The target is an HTH crp-type domain-containing protein from Verrucomicrobiota.

Target sequence: MRSDPTKDFRSFALRMLGSMSQHLRVIVGLLDDLTLKDMETRLANWLLKQCPRPVGVAQVEIKLDRTKRVLAAEFGATSETLSRSLAKFRDRKLLRVKGNTLVVTRPAELQKLFREHLGEV

Starting nanobody, numbered sequentially along the chain: QVQLQESGGGLVQAGGSLRLSCAASGGTSSIIIEGWFRQAPGKEREFVAASNLIRGTKYYADSVRGRFTISRDNAKNTVYLEMNSLKPEDTAVYYCAAILYDTNEVLDERAYPFWGQGTQVTVSS

Backbone model:
């Protein structure tokens, strides 16, 4: 007595869909990581343009003249992605947020991070 | 021609506070960067703080971060250096300086064409 081939195909299809769904979640996670790293590089560059030459001997207070939404749009990103990048820099003690002012607390460390991001291909 | 005059220096005990003033005259609308430098006896003059008046960017040397604040009263054409938690190593002659163009090259004293006469700050232990 032969097994029902439609049940075998259905079971295989459900396992394939489950596997594809898990791979998609991994791929979306990888794309999120790449987007965040690119934003970190762009944010670091933008902050470093405000810093004096040579970098690393002065704390820099940068007055924001635009909203985070507008600033994120200039980077080609969402305000949520910018907020995550700012939070990462704050957790690393690279900057603080003081009202409408960004305070770059460790310009030399920020420059090192930027150079490391450019060195990763 | 831009002229700068510092005031507010004096003798203060360690842990104390002082507020220095830098009054500008003679073409003050041209000033873009105002900076503070200091020179202790036998040492080279060093950067303390600066402000870009059109961008609002402020710069502080690591030795004074969290203790000194630069600010401006536009109506009086006066820049202030508020110095808190003063230490004996802050003892120096403090100089105000100005640049007439927009730049972030503010740490190098050679970038500043206009200087005040200086005011003595002495911090006793």
């Amino acid at each position: 007595m032969r097994s029902d081939p439609t049940k075998d195909f259905r079971s295989f299809a459900l396992r394939m869909l489950g596997s594809m769904s898990q791979h998609l979640r991994v791929i979306v996670g990888l794309l999120d990581d790449l987007t965040l790293k690119d934003m970190e590089t762009r944010l670091a560059n933008w902050l470093l343009k405000q810093c004096p030459r040579p970098v690393g001997v002065a704390q820099v207070e940068i007055k924001l003249d635009r909203t985070k939404r507008v600033l994120a749009a200039e980077f080609g990103a969402t305000s949520e992605t910018l907020s995550r990048s700012l939070a990462k820099f704050r957790d690393r003690k690279l900057l603080r947020v003081k009202g409408n002012t960004l305070v770059v607390t460790r310009p030399a460390e920020l420059q090192k991070l930027f150079r490391e991001h450019l060195g990763e291909v | 021609q831009v002229q700068l005059q510092e005031s507010g220096g004096g003798l203060v005990q360690a842990g104390g506070s002082l507020r220095l003033s830098c009054a500008a005259s003679g073409g003050t609308s041209s000033i873009i960067i105002e900076g503070w430098f200091r020179q202790a006896p036998g040492k080279e003059r060093e950067f303390v703080a600066a402000s870009n008046l059109i961008r609002g960017t402020k710069y502080y040397a690591d030795s004074v971060r969290g203790r000194f604040t630069i600010s401006r009263d536009n109506a009086k054409n006066t820049v202030y250096l508020e110095m808190n938690s003063l230490k004996p190593e802050d003892t120096a002659v403090y100089y105000c300086a100005a640049i007439l163009y927009d730049t972030n090259e503010v740490l190098d004293e050679r970038a500043y064409p206009f200087w005040g006469q200086g005011t003595q700050v002495t911090v006793s232990s």

All structures and changes in binding described here are computed predictions, not measurements.

The first variant carries Y101D in the binder's CDR3, where the tyrosine makes no lasting contact with the target. It ranks level with the starting design, which remains the parent. The aspartate makes no lasting contact either, which probably explains why the added charge matters so little.

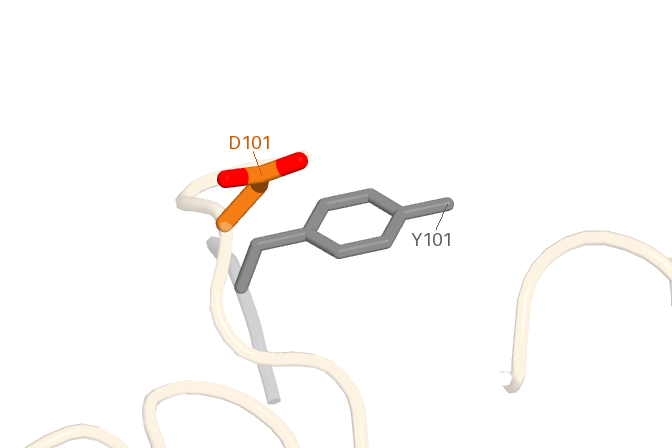
Y101D, with the old side chain in gray and the new one in orange; target residues, blue in these close-ups, are too distant to be drawn here. Dashes in these pictures mark polar contacts in a single prediction; the discussion ignores those that don't recur across predictions.

R55W/E105W puts tryptophans in CDR2 and CDR3. Binder R55 only grazes target K63, while E105 rests against target R53. The variant ranks far worse and is dropped. It cannot be placed reliably on the target; large rings may fit poorly beside these charged residues, but either substitution could be responsible.

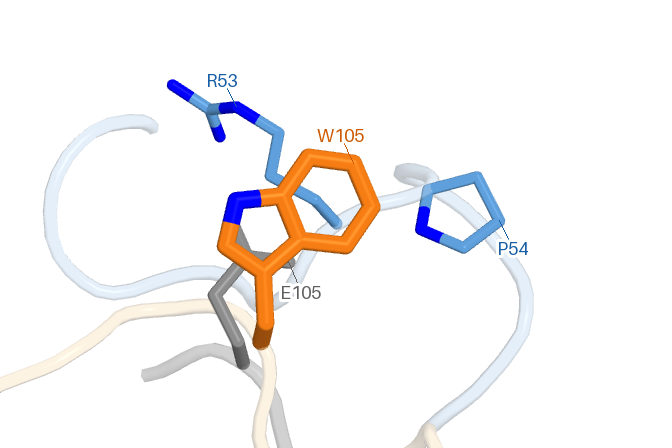
E105W with target R53 and P54.

G56T adds a side chain to a CDR2 glycine that brushes target E61 and K63. The ranking is essentially unchanged, and the parent stays. Threonine brushes the same residues, and a new contact between binder L107 and target A58 brings no evident benefit.

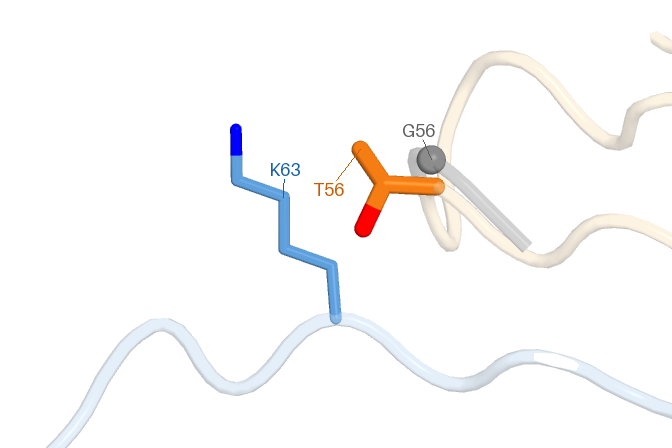
G56T with target K63.

I32T changes a CDR1 isoleucine that has no steady hold on the target. This variant scores on a par with the parent and is not kept. The threonine is equally uninvolved, suggesting that this position lies outside the interface.

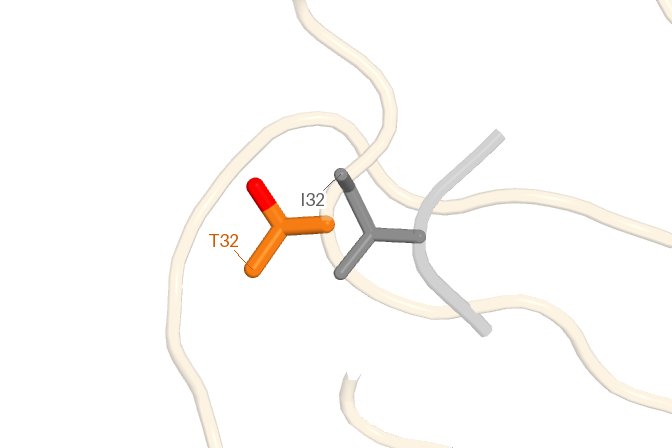
I32T, with no target residue near enough to be drawn.

T57V replaces a hydroxyl with a methyl group in CDR2, where the threonine lightly touches target Q50, V60 and E61. The substitution is predicted to stabilize the complex, and the variant becomes the parent. Valine settles against target I62, binder G56 gains a backbone hydrogen bond with target K63, and binder Y59 meets target C51. A nonpolar side chain of the same shape probably suits the isoleucine better and draws CDR2 closer along the target's strand.

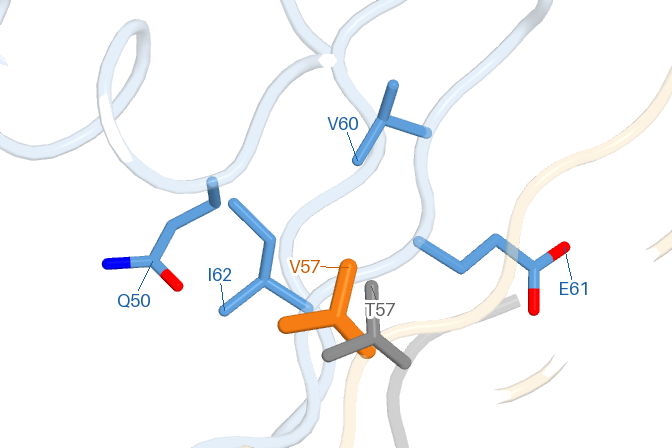
T57V with target Q50, V60, E61 and I62.

V57I/K58P/L100T/E105D alters both CDR2 and CDR3. In the parent, binder V57 contacts target I62, K58 pairs its backbone with target E61, L100 has no steady partner, and E105 lies against target R53. The variant scores far below the parent and is discarded. No dependable pose emerges. Proline is a plausible culprit, since it lacks the amide hydrogen used in strand pairing, but its effect is not isolated.

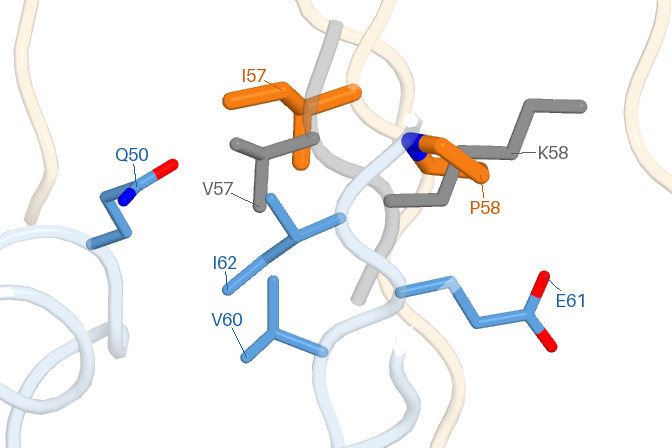
V57I and K58P with target Q50, V60, E61 and I62.

In K58R/Y59G/N104D/V106L, the replaced K58 pairs with the target's E61 backbone, and V106 skims target P52. Binder Y59 hydrogen-bonds to the target's Q50 backbone and lies against C51, P52 and V60. Binder N104 hydrogen-bonds to the target backbone at K49, C51 and R53 and rests against P52 and R53. The variant ranks far worse, leaving the parent in place. R58 and D104 form salt bridges with target E61 and R53, respectively, and L106 reaches target P52. However, G59 makes only glancing contacts and D104 loses the asparagine's hydrogen bonds. The new charge pairs apparently cannot repay these losses.

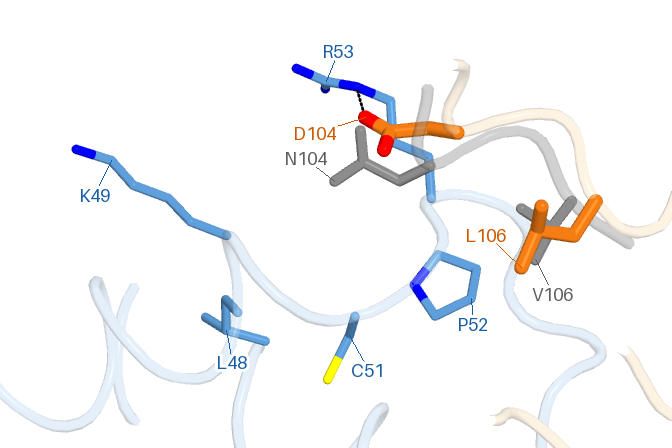
N104D and V106L with target L48, K49, C51, P52 and R53.

R55Q removes a positive charge from CDR2, at an arginine now in slight contact with target K49 and Q50. It scores below the parent and is set aside. Glutamine touches the same residues just as lightly, so the contacts do not explain the drop.

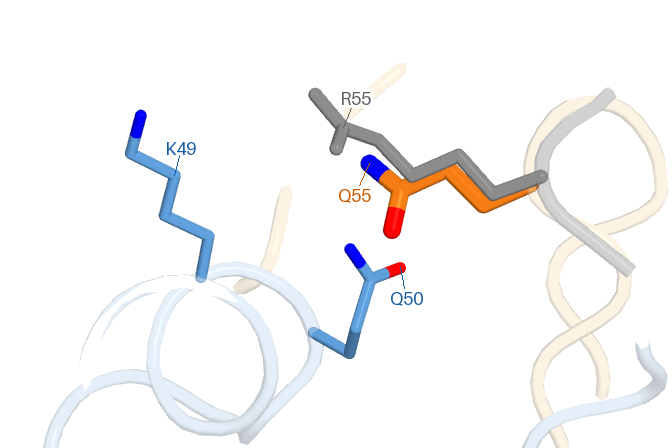
R55Q with target K49 and Q50.

R55H/K58N/N104E/L107W changes the arginine near target K49 and Q50, the lysine paired with target E61, the asparagine bonded to the target's K49–R53 stretch, and a CDR3 leucine resting on target P52. The combination is predicted to destabilize the complex greatly and is not kept. Its placement is too uncertain to assign contacts or to single out a substitution.

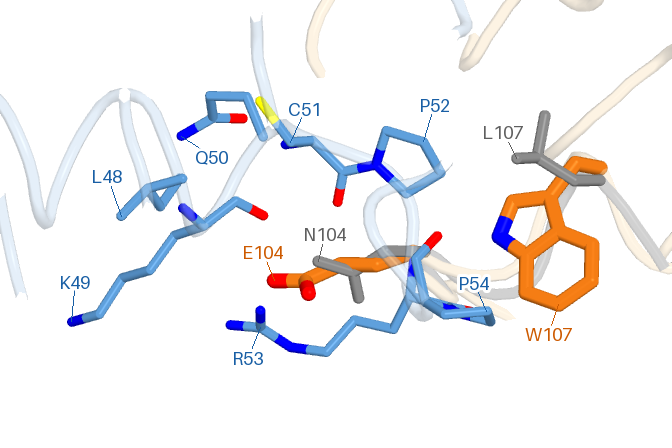
N104E and L107W, laid onto the parent's pose, with target L48 through P54.

R55K/K58I/V106A/L107S again replaces R55, near target K49 and Q50, and K58, paired with target E61. It also shortens V106, which skims target P52, and L107, which leans on it. This variant ranks far worse, and the parent stands. No trustworthy pose is found. Removing nonpolar surface near the proline may contribute, though the CDR2 substitutions could matter as much.

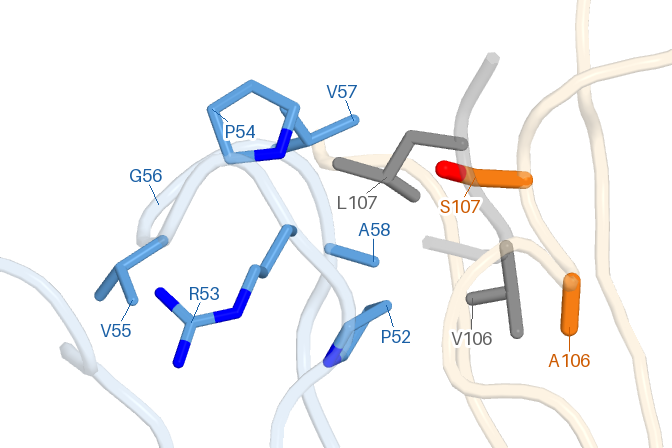
L107S and V106A with target P52 through A58.

N104Y exchanges the CDR3 asparagine, hydrogen-bonded to the target backbone at K49, C51 and R53, for an aromatic residue. It ranks worse and is dropped. Tyrosine keeps the bonds to target K49 and R53 and lies against K49, Q50 and R53, but loses the C51 bond and the P52 contact. The ring may be too bulky to sit close in where the target's helix gives way to a loop.

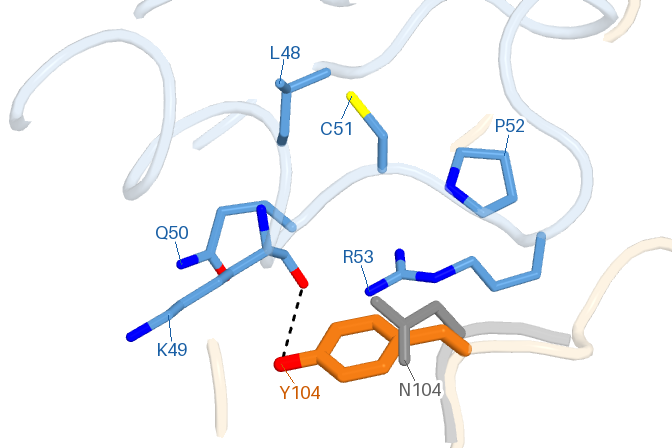
N104Y with target L48 through R53.

L107H puts a polar ring in place of the binder leucine resting on target P52. The substitution is predicted to destabilize the complex, so the parent is retained. Histidine contacts target V57 instead, as do binder F47 and Y59. Binder Y60 gains a backbone bond with target A58, but Y59 leaves target C51 and N104 loses its backbone bond with target R53. An aliphatic side chain probably suits this nonpolar loop better, with less disturbance to its neighbors.

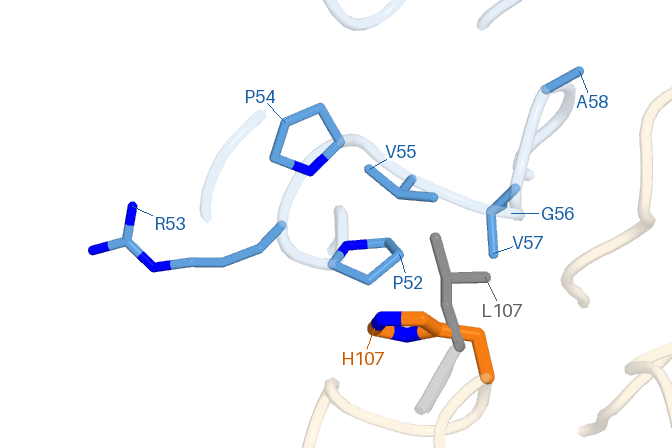
L107H with target P52 through A58.

G56Q/N104V changes the glycine whose backbone pairs with target K63 and the asparagine bonded to the target's K49–R53 stretch. The variant scores above the parent and takes its place. Q56 keeps the backbone pairing and adds a hydrogen bond to target D65. V104 gives up the asparagine's hydrogen bonds and nestles against target Q50 and C51. Binder R55 now hydrogen-bonds to target Q50, and binder E105 to the target's R53 backbone. Longer polar reach at 56 and a compact fit at 104 could both help, but neither is tested alone.

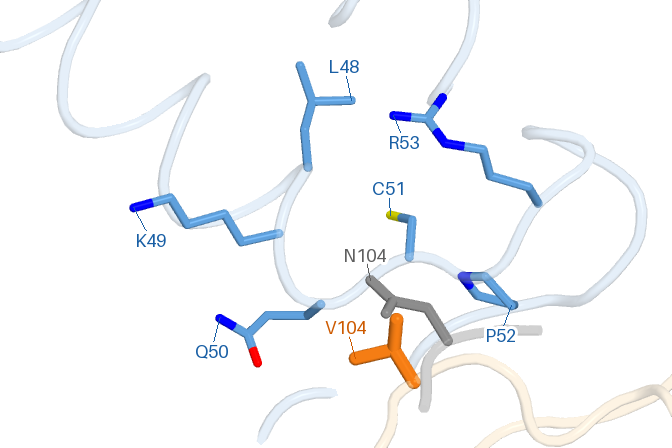
N104V with target L48 through R53.

Y59L/E105V replaces the binder tyrosine that hydrogen-bonds to the target's Q50 backbone and covers P52 and V60, along with the glutamate bonded to the target's R53 backbone. It ranks far worse and is discarded. The model finds no reliable arrangement for the complex. Neither new side chain can form hydrogen bonds, which may account for the decline.

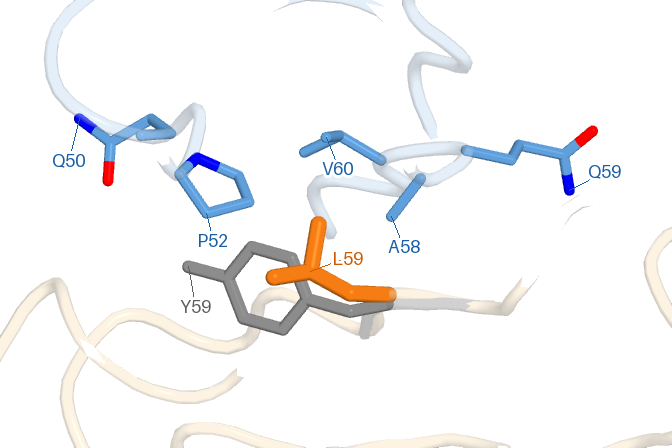
Y59L, laid onto the parent's pose, with target Q50, P52, A58, Q59 and V60.

R55Q/Y59I changes the same tyrosine together with R55, which in this parent hydrogen-bonds to target Q50 and the K49 backbone. The variant scores far below the parent and is not carried forward. Q55 merely brushes target Q50, while I59 keeps the target P52 contact but loses V60 and the Q50 bond. Both positions give up their hold on the end of the target's helix, a likely cause, and R55Q alone was already unfavorable in the previous parent.

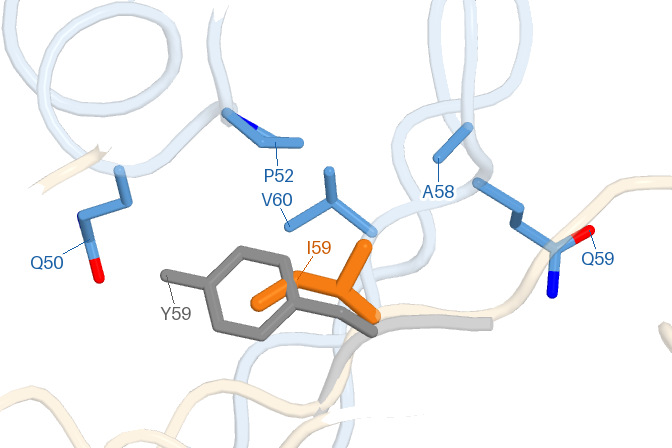
Y59I with target Q50, P52, A58, Q59 and V60.

K58T/Y59L alters adjacent CDR2 residues, the lysine paired with target E61 and the tyrosine touching target Q50, P52 and V60. A large destabilization is predicted, and the parent stays. T58 preserves the backbone pairing and L59 still contacts target P52 and V60, but the hydrogen bond to Q50 is gone. Binder V104 also loses target Q50, and E105 its bond to target R53. This suggests that nonpolar contact alone cannot replace the tyrosine, although K58T may share the cost.

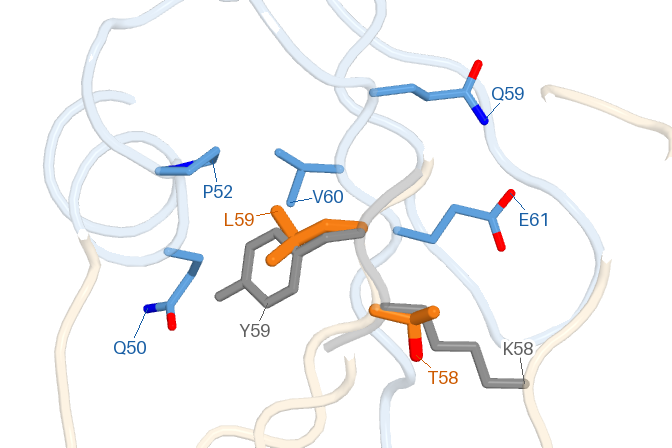
Y59L and K58T with target Q50, P52, Q59, V60 and E61.

I33L/I54R/K58E/L107V spans all three CDRs. Binder I33 and I54 have no steady target contact, K58 pairs with the target's E61 backbone, and L107 lies against target P52 and V57. The variant ranks better and becomes the parent. L33 and R54 make no lasting contact, and V107 keeps only target V57. E58 retains the backbone pairing and forms a salt bridge with target K63, despite sitting near the like-charged E61. That bridge is a plausible source of the gain, though no variant separates it from the other substitutions.

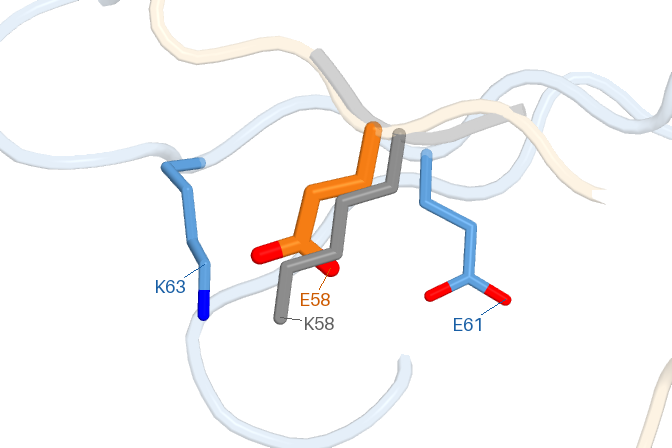
K58E with target E61 and K63.

This variant is the best overall. It carries I33L/I54R/G56Q/T57V/K58E/N104V/L107V, ranks far better than the starting design, and has a confidently predicted interface.

Final sequence: QVQLQESGGGLVQAGGSLRLSCAASGGTSSIILEGWFRQAPGKEREFVAASNLRRQVEYYADSVRGRFTISRDNAKNTVYLEMNSLKPEDTAVYYCAAILYDTVEVVDERAYPFWGQGTQVTVSS

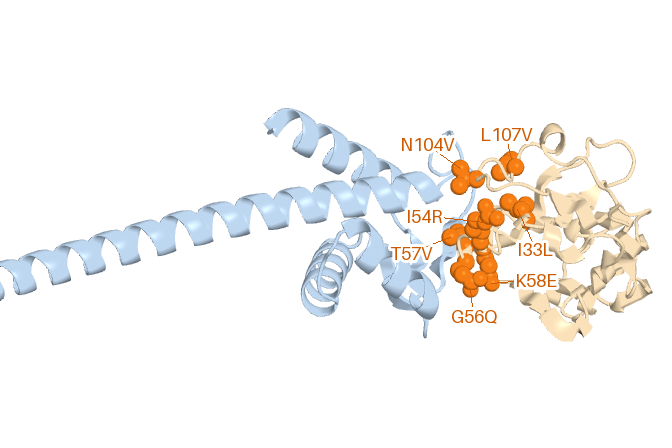
The final complex, with the target in pale blue, the binder in pale orange and the side chains that differ from the start as orange spheres.

The predictions favor a binder that runs CDR2 and the adjoining framework along the target's Q59–K63 strand, with the backbones of binder residues 56, 58 and 60 bonded to target K63, E61 and Q59. Binder R65 adds a hydrogen bond to target Q59. Along this stretch, the favored side chains are arginine at 55 to reach target K49 and Q50, valine at 57 against target I62, and tyrosine at 59 to cover target P52 and V60 while bonding to the Q50 backbone. Glutamate at 58, facing target K63, and glutamine at 56 are supported only in combination, and the glutamine's bond to target D65 is not seen in the final model.

In CDR3, the best design uses compact aliphatic residues, with V104 against target Q50 and C51 and V107 against target V57, again supported only in combination. The predictions disfavor glutamine at 55, tyrosine at 104 and histidine at 107. Every variant that replaces binder Y59 or E105 ranks far worse, though always with other substitutions present, and proline at 58 is suspect because it would interrupt the strand pairing. The substitutions tried at binder positions 32 and 101 make little predicted difference.